# Reading a minibinder interface on a DUF4304 protein

The target is a DUF4304 domain-containing protein from Acetobacteraceae, possibly a single domain of it.

Target sequence: MGRTTELRRAVADAFVPVAEAAGFRPDHRRMPTTLTFRRSVGGQVQILEIQWEKYGRPRFVLDYGACPGGGFAIDGRVFPPEEVFAGWLPASGRLKPGRGLGPGAWFRQDRPLLQRLLGRGALRPATEVAAELVALFPEVLRALDDGVRGPHITPLQP

The starting design is an 85-residue helical minibinder: SFLDELEKIAEKYVKEAEKKGYNILSNLFYIKFLVKKMKKKGKKISKKEFEKRKKLLEKIMEKARKGEGIYEAQEDIFELIRLLR

Modelled complex:
């Protein structure tokens, strides 16, 4: 986890103001272990979730989803929006810098092997990675507003 | 099957979480739902895969029983959900 501390701070510093400007508020009940945001729009509770790589590598993705304001039904039981996660929701998606499971599957500070072989060093600046998230975030807003998925969004529900 | 056993464990833990009022109830319910979905798709898991998923589920419940909640168990919850998708 020490390897991700700098990245988590850089992402919070760069992204929290951007999310708040779009009307999202941090979900303090899930912090500091998760960087999660919610906003209420048009009868929905929309959710942003930064999901960190499990093994402590400096990598993350951004998941989003929209929950009906009355809650989300799972197998006949309705849970309130504050009890559900973005990736459970039917139109949910994941923002990544590229496609698939390769090097573009994560926003990442650790460089792919090819780039290291080209002499670029082991790690990118954390602020550079956070800036990539900020630059691509408008695709998430378009998806939430209009249902239009940009090239950096993968659906989380088939 | 191992998925049948995993579903039975998840069902037991959903009932305990509901009775005790644990704040991870929705996560356990969703985990149970994912196991049911895998079974419906005809998927199978090995004994090793079963044991890993059972261990994560037990860790989540151990934390809940200690009065810990979604914040303390979140990484285990996300990992288990990832393994069941």

Binder helix 2 lays S26, N27, F29, Y30 and F33 across a largely hydrophobic patch around target I74, F79 and W88. Beside it, binder E18 and K36 form salt bridges with target R77 and D75. On helix 4, I70 and F78 touch target F85, Y71 meets target R29 and R30, and Q74 hydrogen-bonds to target T33 and T34.

Structures and outcomes alike are computed, not measured: each binding change reflects how a structure prediction model rates the variant's interface. Every replacement is made in the binder and judged against the parent sequence, the best design so far.

## Y30N

What happens when this helix 2 tyrosine becomes asparagine?

Prediction: The replacement is predicted to be deleterious and is dropped. Y30 rested against target I74 and W88, whereas N30 touches target F85 and hydrogen-bonds to W88. The pose shifts, and binder S26 and N27 leave target W88, losses that may outweigh the new bond.

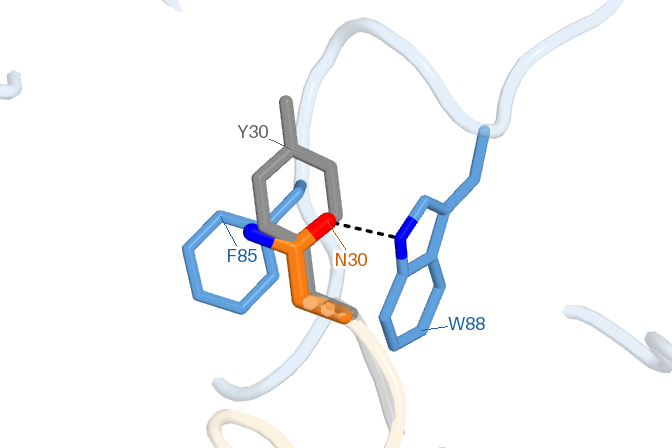
Y30N near target F85 and W88, with the old binder laid onto the new pose; old side chains are gray, new ones orange and target residues blue. Throughout, dashed lines are the polar contacts of just the one model drawn; some don't hold up in repeat predictions, and the text doesn't count them.

## E18L+F29G+Y30L

How do leucine in helix 1 and glycine plus leucine in helix 2 fare?

Prediction: This set is predicted to be strongly deleterious, with no reliable placement on the target. It removes the salt bridge to target R77 and the rings covering target I74, F79 and W88. Glycine may also weaken the helix.

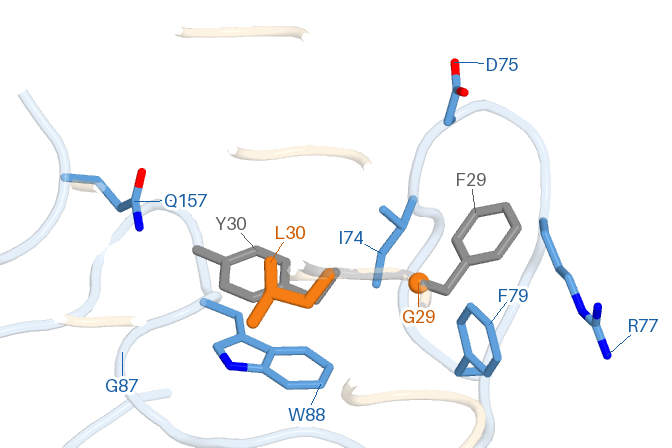
F29G and Y30L laid onto the earlier pose, near target I74, R77, F79 and W88.

## L25Y+S26W+F78Q

What follows from two aromatics in helix 2 and a glutamine in helix 4?

Prediction: The combination is predicted to be strongly deleterious, and its pose is uncertain. L25 only grazed the target, but S26 sat against target F79, E83 and W88, where tryptophan may not fit. F78Q also removes the ring that met target F85.

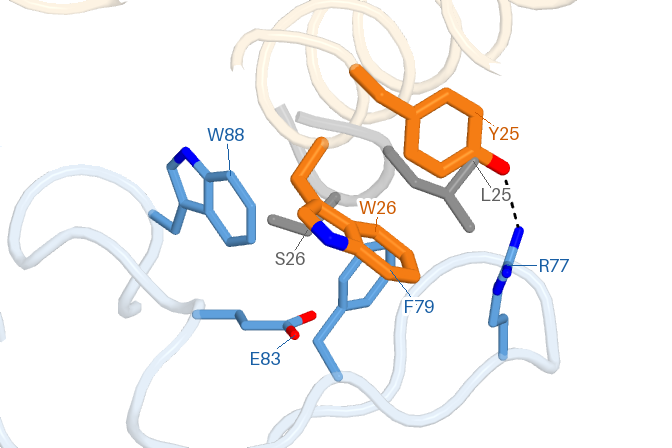
S26W and L25Y near target R77, F79, E83 and W88.

## F29V+Y71E

What if aromatics in helices 2 and 4 become valine and glutamate?

Prediction: The pair is predicted to be beneficial and enters the parent sequence. V29 keeps phenylalanine's contacts with target I74, R77 and F79, so a smaller hydrophobe seems sufficient. E71 gives up tyrosine's packing and backbone hydrogen bond at the target's R29–R30 loop, though its charge may suit those arginines. Binder K32 gains a salt bridge with target D75. Neither replacement can be credited alone.

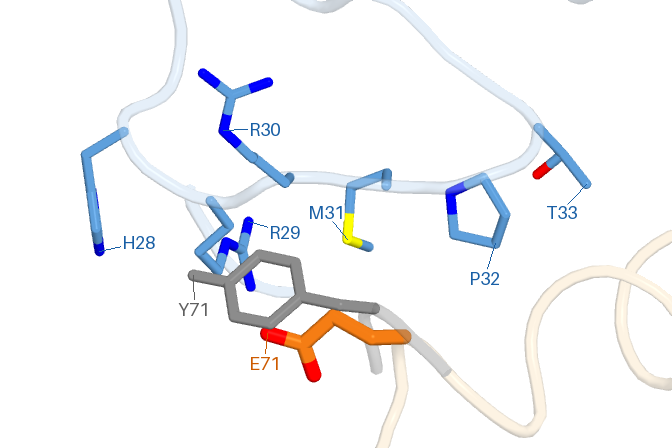
Y71E beside the target stretch from H28 to T33.

## Y30N

How does this asparagine fare alongside V29 and E71?

Prediction: Here it is predicted to be strongly deleterious. The binder takes a different pose, and N30 has no lasting target contact to replace tyrosine's packing on target I74 and W88. Y30 stays.

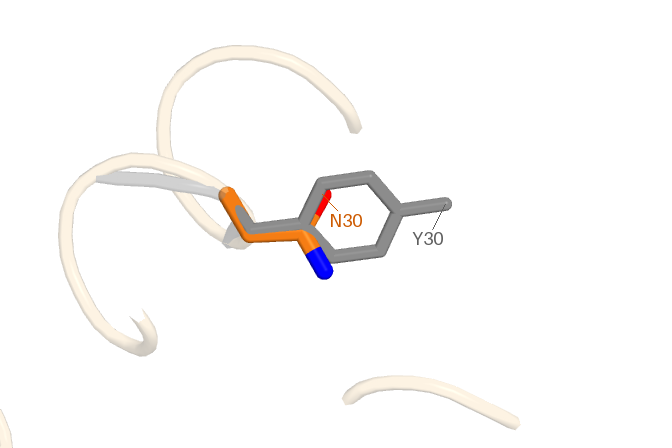
Y30N with the old binder laid onto the new pose, and no target residue near enough to draw.

## N23D+Y30N+R82S

What if Y30N comes with a loop aspartate and a helix 4 serine?

Prediction: Together they are predicted to be beneficial, and all three join the parent sequence. In a shifted pose, N30 trades target I74 for F85 and hydrogen-bonds to W88, which binder V29 now touches too. Position 23 stays off the target, while S82, unlike arginine, skims target W52–K54. Shedding positive charge near target K54 might help. N30 made these same contacts in the first Y30N design, so they alone cannot explain the gain.

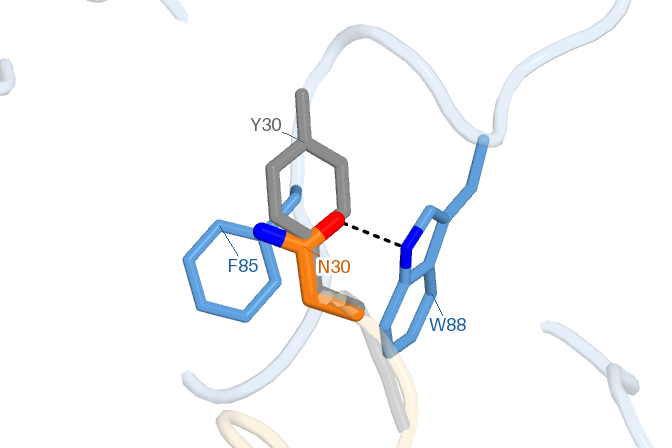
Y30N near target F85 and W88, with the old binder laid onto the new pose.

## S26A

What does removing this helix 2 hydroxyl do?

Prediction: The change is predicted to be neutral, so the parent sequence keeps serine. Alanine still touches target F79 but loses hydrogen bonds to target R30 and E83, suggesting that those bonds contribute little.

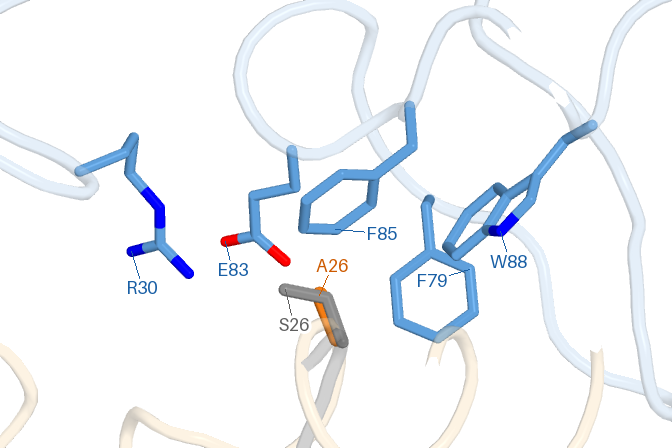
S26A among target R30, F79, E83, F85 and W88.

## E18K+K32Y

How do lysine in helix 1 and tyrosine in helix 2 affect the design?

Prediction: They are predicted to be strongly deleterious, and no dependable pose emerges. Binder E18 paired with target R77, and binder K32 with target D75. Both salt bridges become impossible, and K18 may repel the arginine.

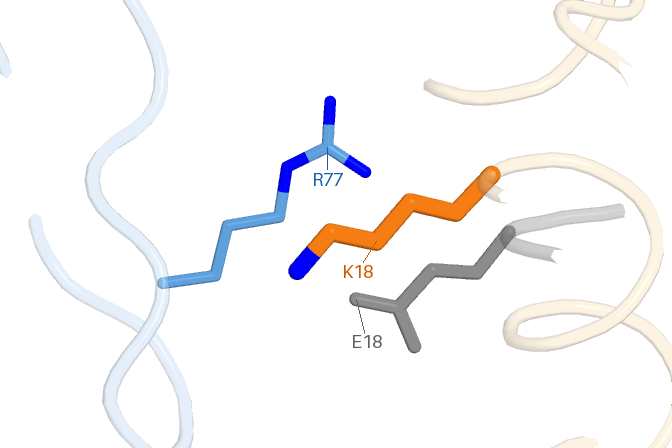
E18K beside target R77.

## E18R+F33L+E75Q

What about replacements spread over helices 1, 2 and 4?

Prediction: This design is predicted to be strongly deleterious and cannot be placed with confidence. Position 18 again turns positive where it faced target R77. Leucine replaces the ring lying on target G87 and W88, while E75 only brushed target T33. Their separate effects are unknown.

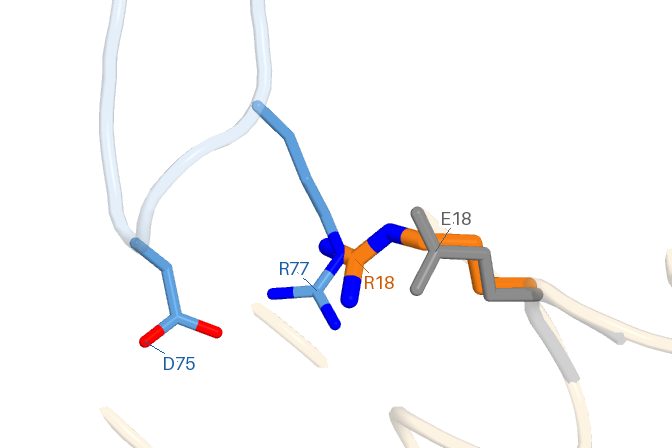
E18R laid onto the earlier pose, near target D75 and R77.

## V14W+F78S

What if helix 1 gains a ring and helix 4 loses one?

Prediction: The exchange is predicted to be deleterious. W14, like valine, hardly reaches the target. S78 hydrogen-bonds to target T33 and T34 but gives up phenylalanine's packing against target R8, T33 and W52, probably a poor trade. Binder E18 also stops packing against target R77.

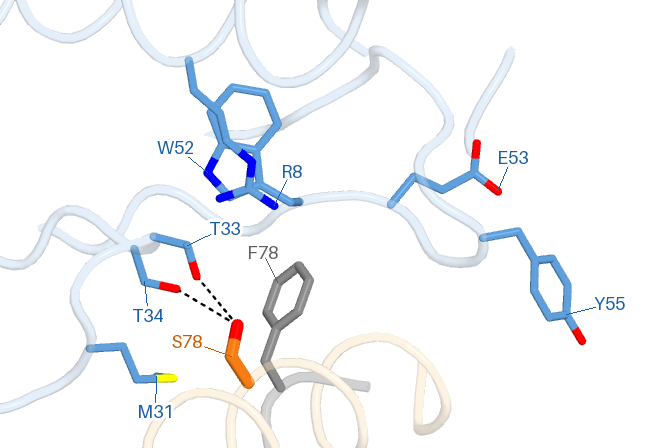
F78S near target R8, T33, T34 and W52.

## E18L+L83K

How do leucine in helix 1 and lysine in helix 4 fare?

Prediction: Their joint effect is predicted to be strongly deleterious. L18 still lies against target R77 but cannot form a salt bridge, hinting that charge matters here. However, K83 also loses leucine's light contact with target K54, and binder R85 loses its hydrogen bond to the target W52 backbone.

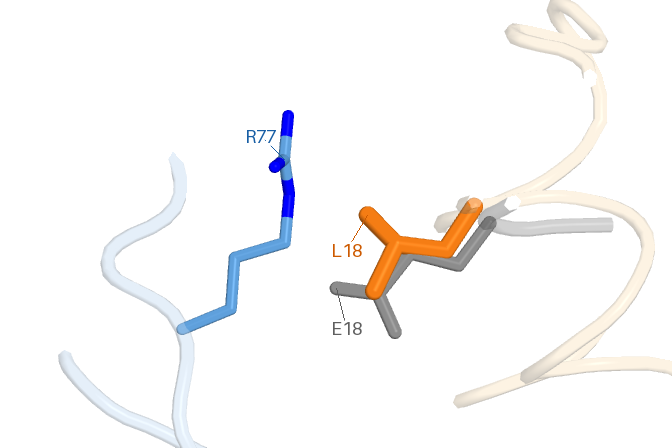
E18L beside target R77.

## V29P+N30V+R85W

What follows from changing two helix 2 neighbors and the terminal residue?

Prediction: The trio is predicted to be strongly deleterious, leaving the pose unresolved. Proline probably distorts the helix where V29 met target F79 and W88. Valine cannot make N30's side-chain hydrogen bond to target W88, and tryptophan replaces an arginine that engaged target W52 and W106.

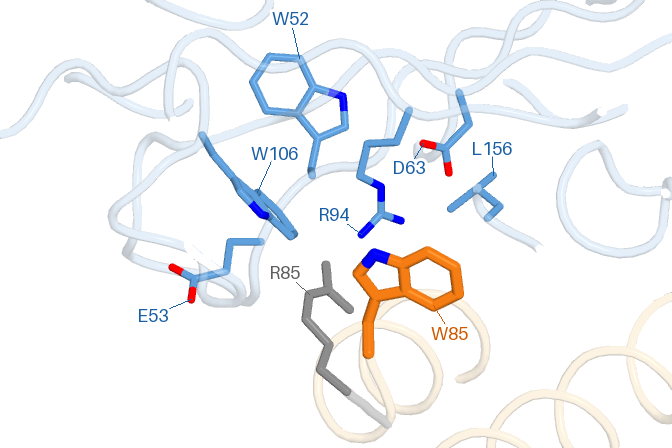
R85W laid onto the earlier pose, near target W52, R94 and W106.

## S26W+F78P

What do tryptophan in helix 2 and proline in helix 4 do?

Prediction: Both together are predicted to be strongly deleterious, without a trustworthy pose. Tryptophan may crowd serine's site beside target R30, F79 and E83. Proline removes the ring contacting target R8, T33 and W52 and may kink helix 4.

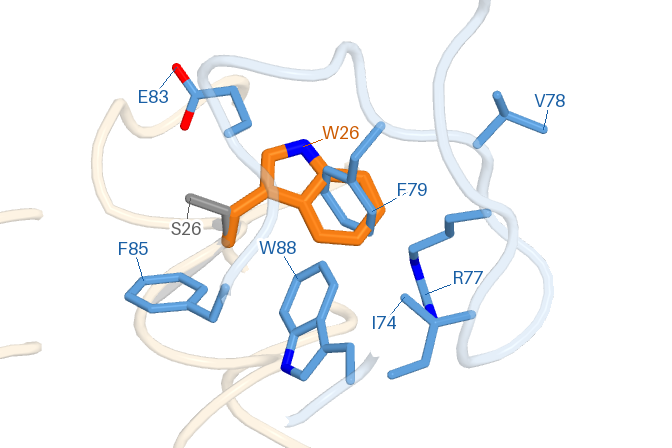
S26W laid onto the earlier pose, near target F79, E83, F85 and W88.

## S26P+F33Q+R85K

How do proline and glutamine in helix 2 fare with a terminal lysine?

Prediction: The set is predicted to be strongly deleterious, and the binder sits differently. P26 meets target I74 and W88 instead of R30, F79 and E83. Q33 exchanges packing on target G87 and W88 for a hydrogen bond to target D75. K85 keeps none of arginine's contacts. The original fit was probably more complementary.

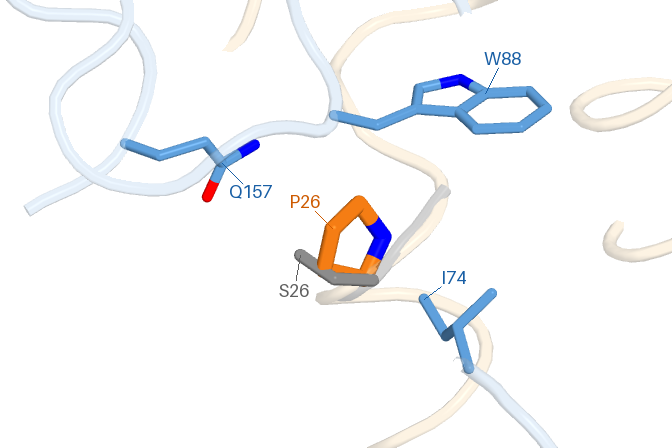
S26P near target I74, W88 and Q157, with the old binder laid onto the new pose.

## N27D

What happens when this helix 2 amide becomes an acid?

Prediction: The replacement is predicted to be beneficial and is kept. N27 only skirted target R30 and F85, whereas the similarly sized D27 forms a salt bridge with target R30, a likely source of the gain. Binder S26 also gains a hydrogen bond to the target E83 backbone, and binder Q74 packs against target T34.

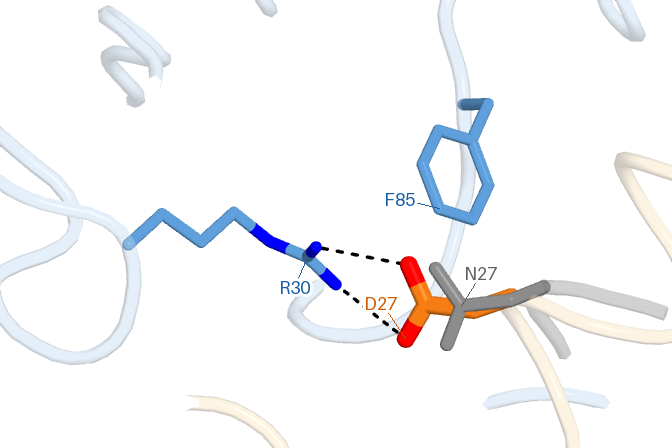
N27D beside target R30 and F85.

## What this target wants

The best design carries N23D+N27D+F29V+Y30N+Y71E+R82S and is predicted to bind far better than the start, with a confidently modelled interface.

Final sequence: SFLDELEKIAEKYVKEAEKKGYDILSDLVNIKFLVKKMKKKGKKISKKEFEKRKKLLEKIMEKARKGEGIEEAQEDIFELISLLR

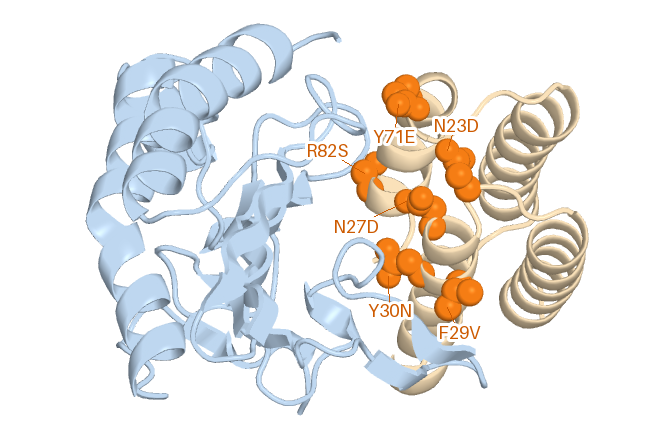
The final complex, with the target pale blue, the binder pale orange and side chains that differ from the start as orange spheres.

The predictions favor matched charges: binder E18 opposite target R77, D27 opposite target R30, and K32 opposite target D75. Around target F79, F85 and W88, they favor a small residue at binder position 26, a compact hydrophobe at 29 and phenylalanine at 33. Asparagine at 30 hydrogen-bonds to target W88, but was favored only alongside N23D+R82S.

At the other side of the interface, binder Q74 engages target T33 and T34, aromatic F78 covers target R8 and W52, and R85 reaches target W52 and W106.

The predictions argue against losing the acid at 18, tryptophan at 26, polar replacements at 78, and proline or glycine in the contact helices. These warnings come from combined replacements, so each is less certain than the isolated gain from N27D.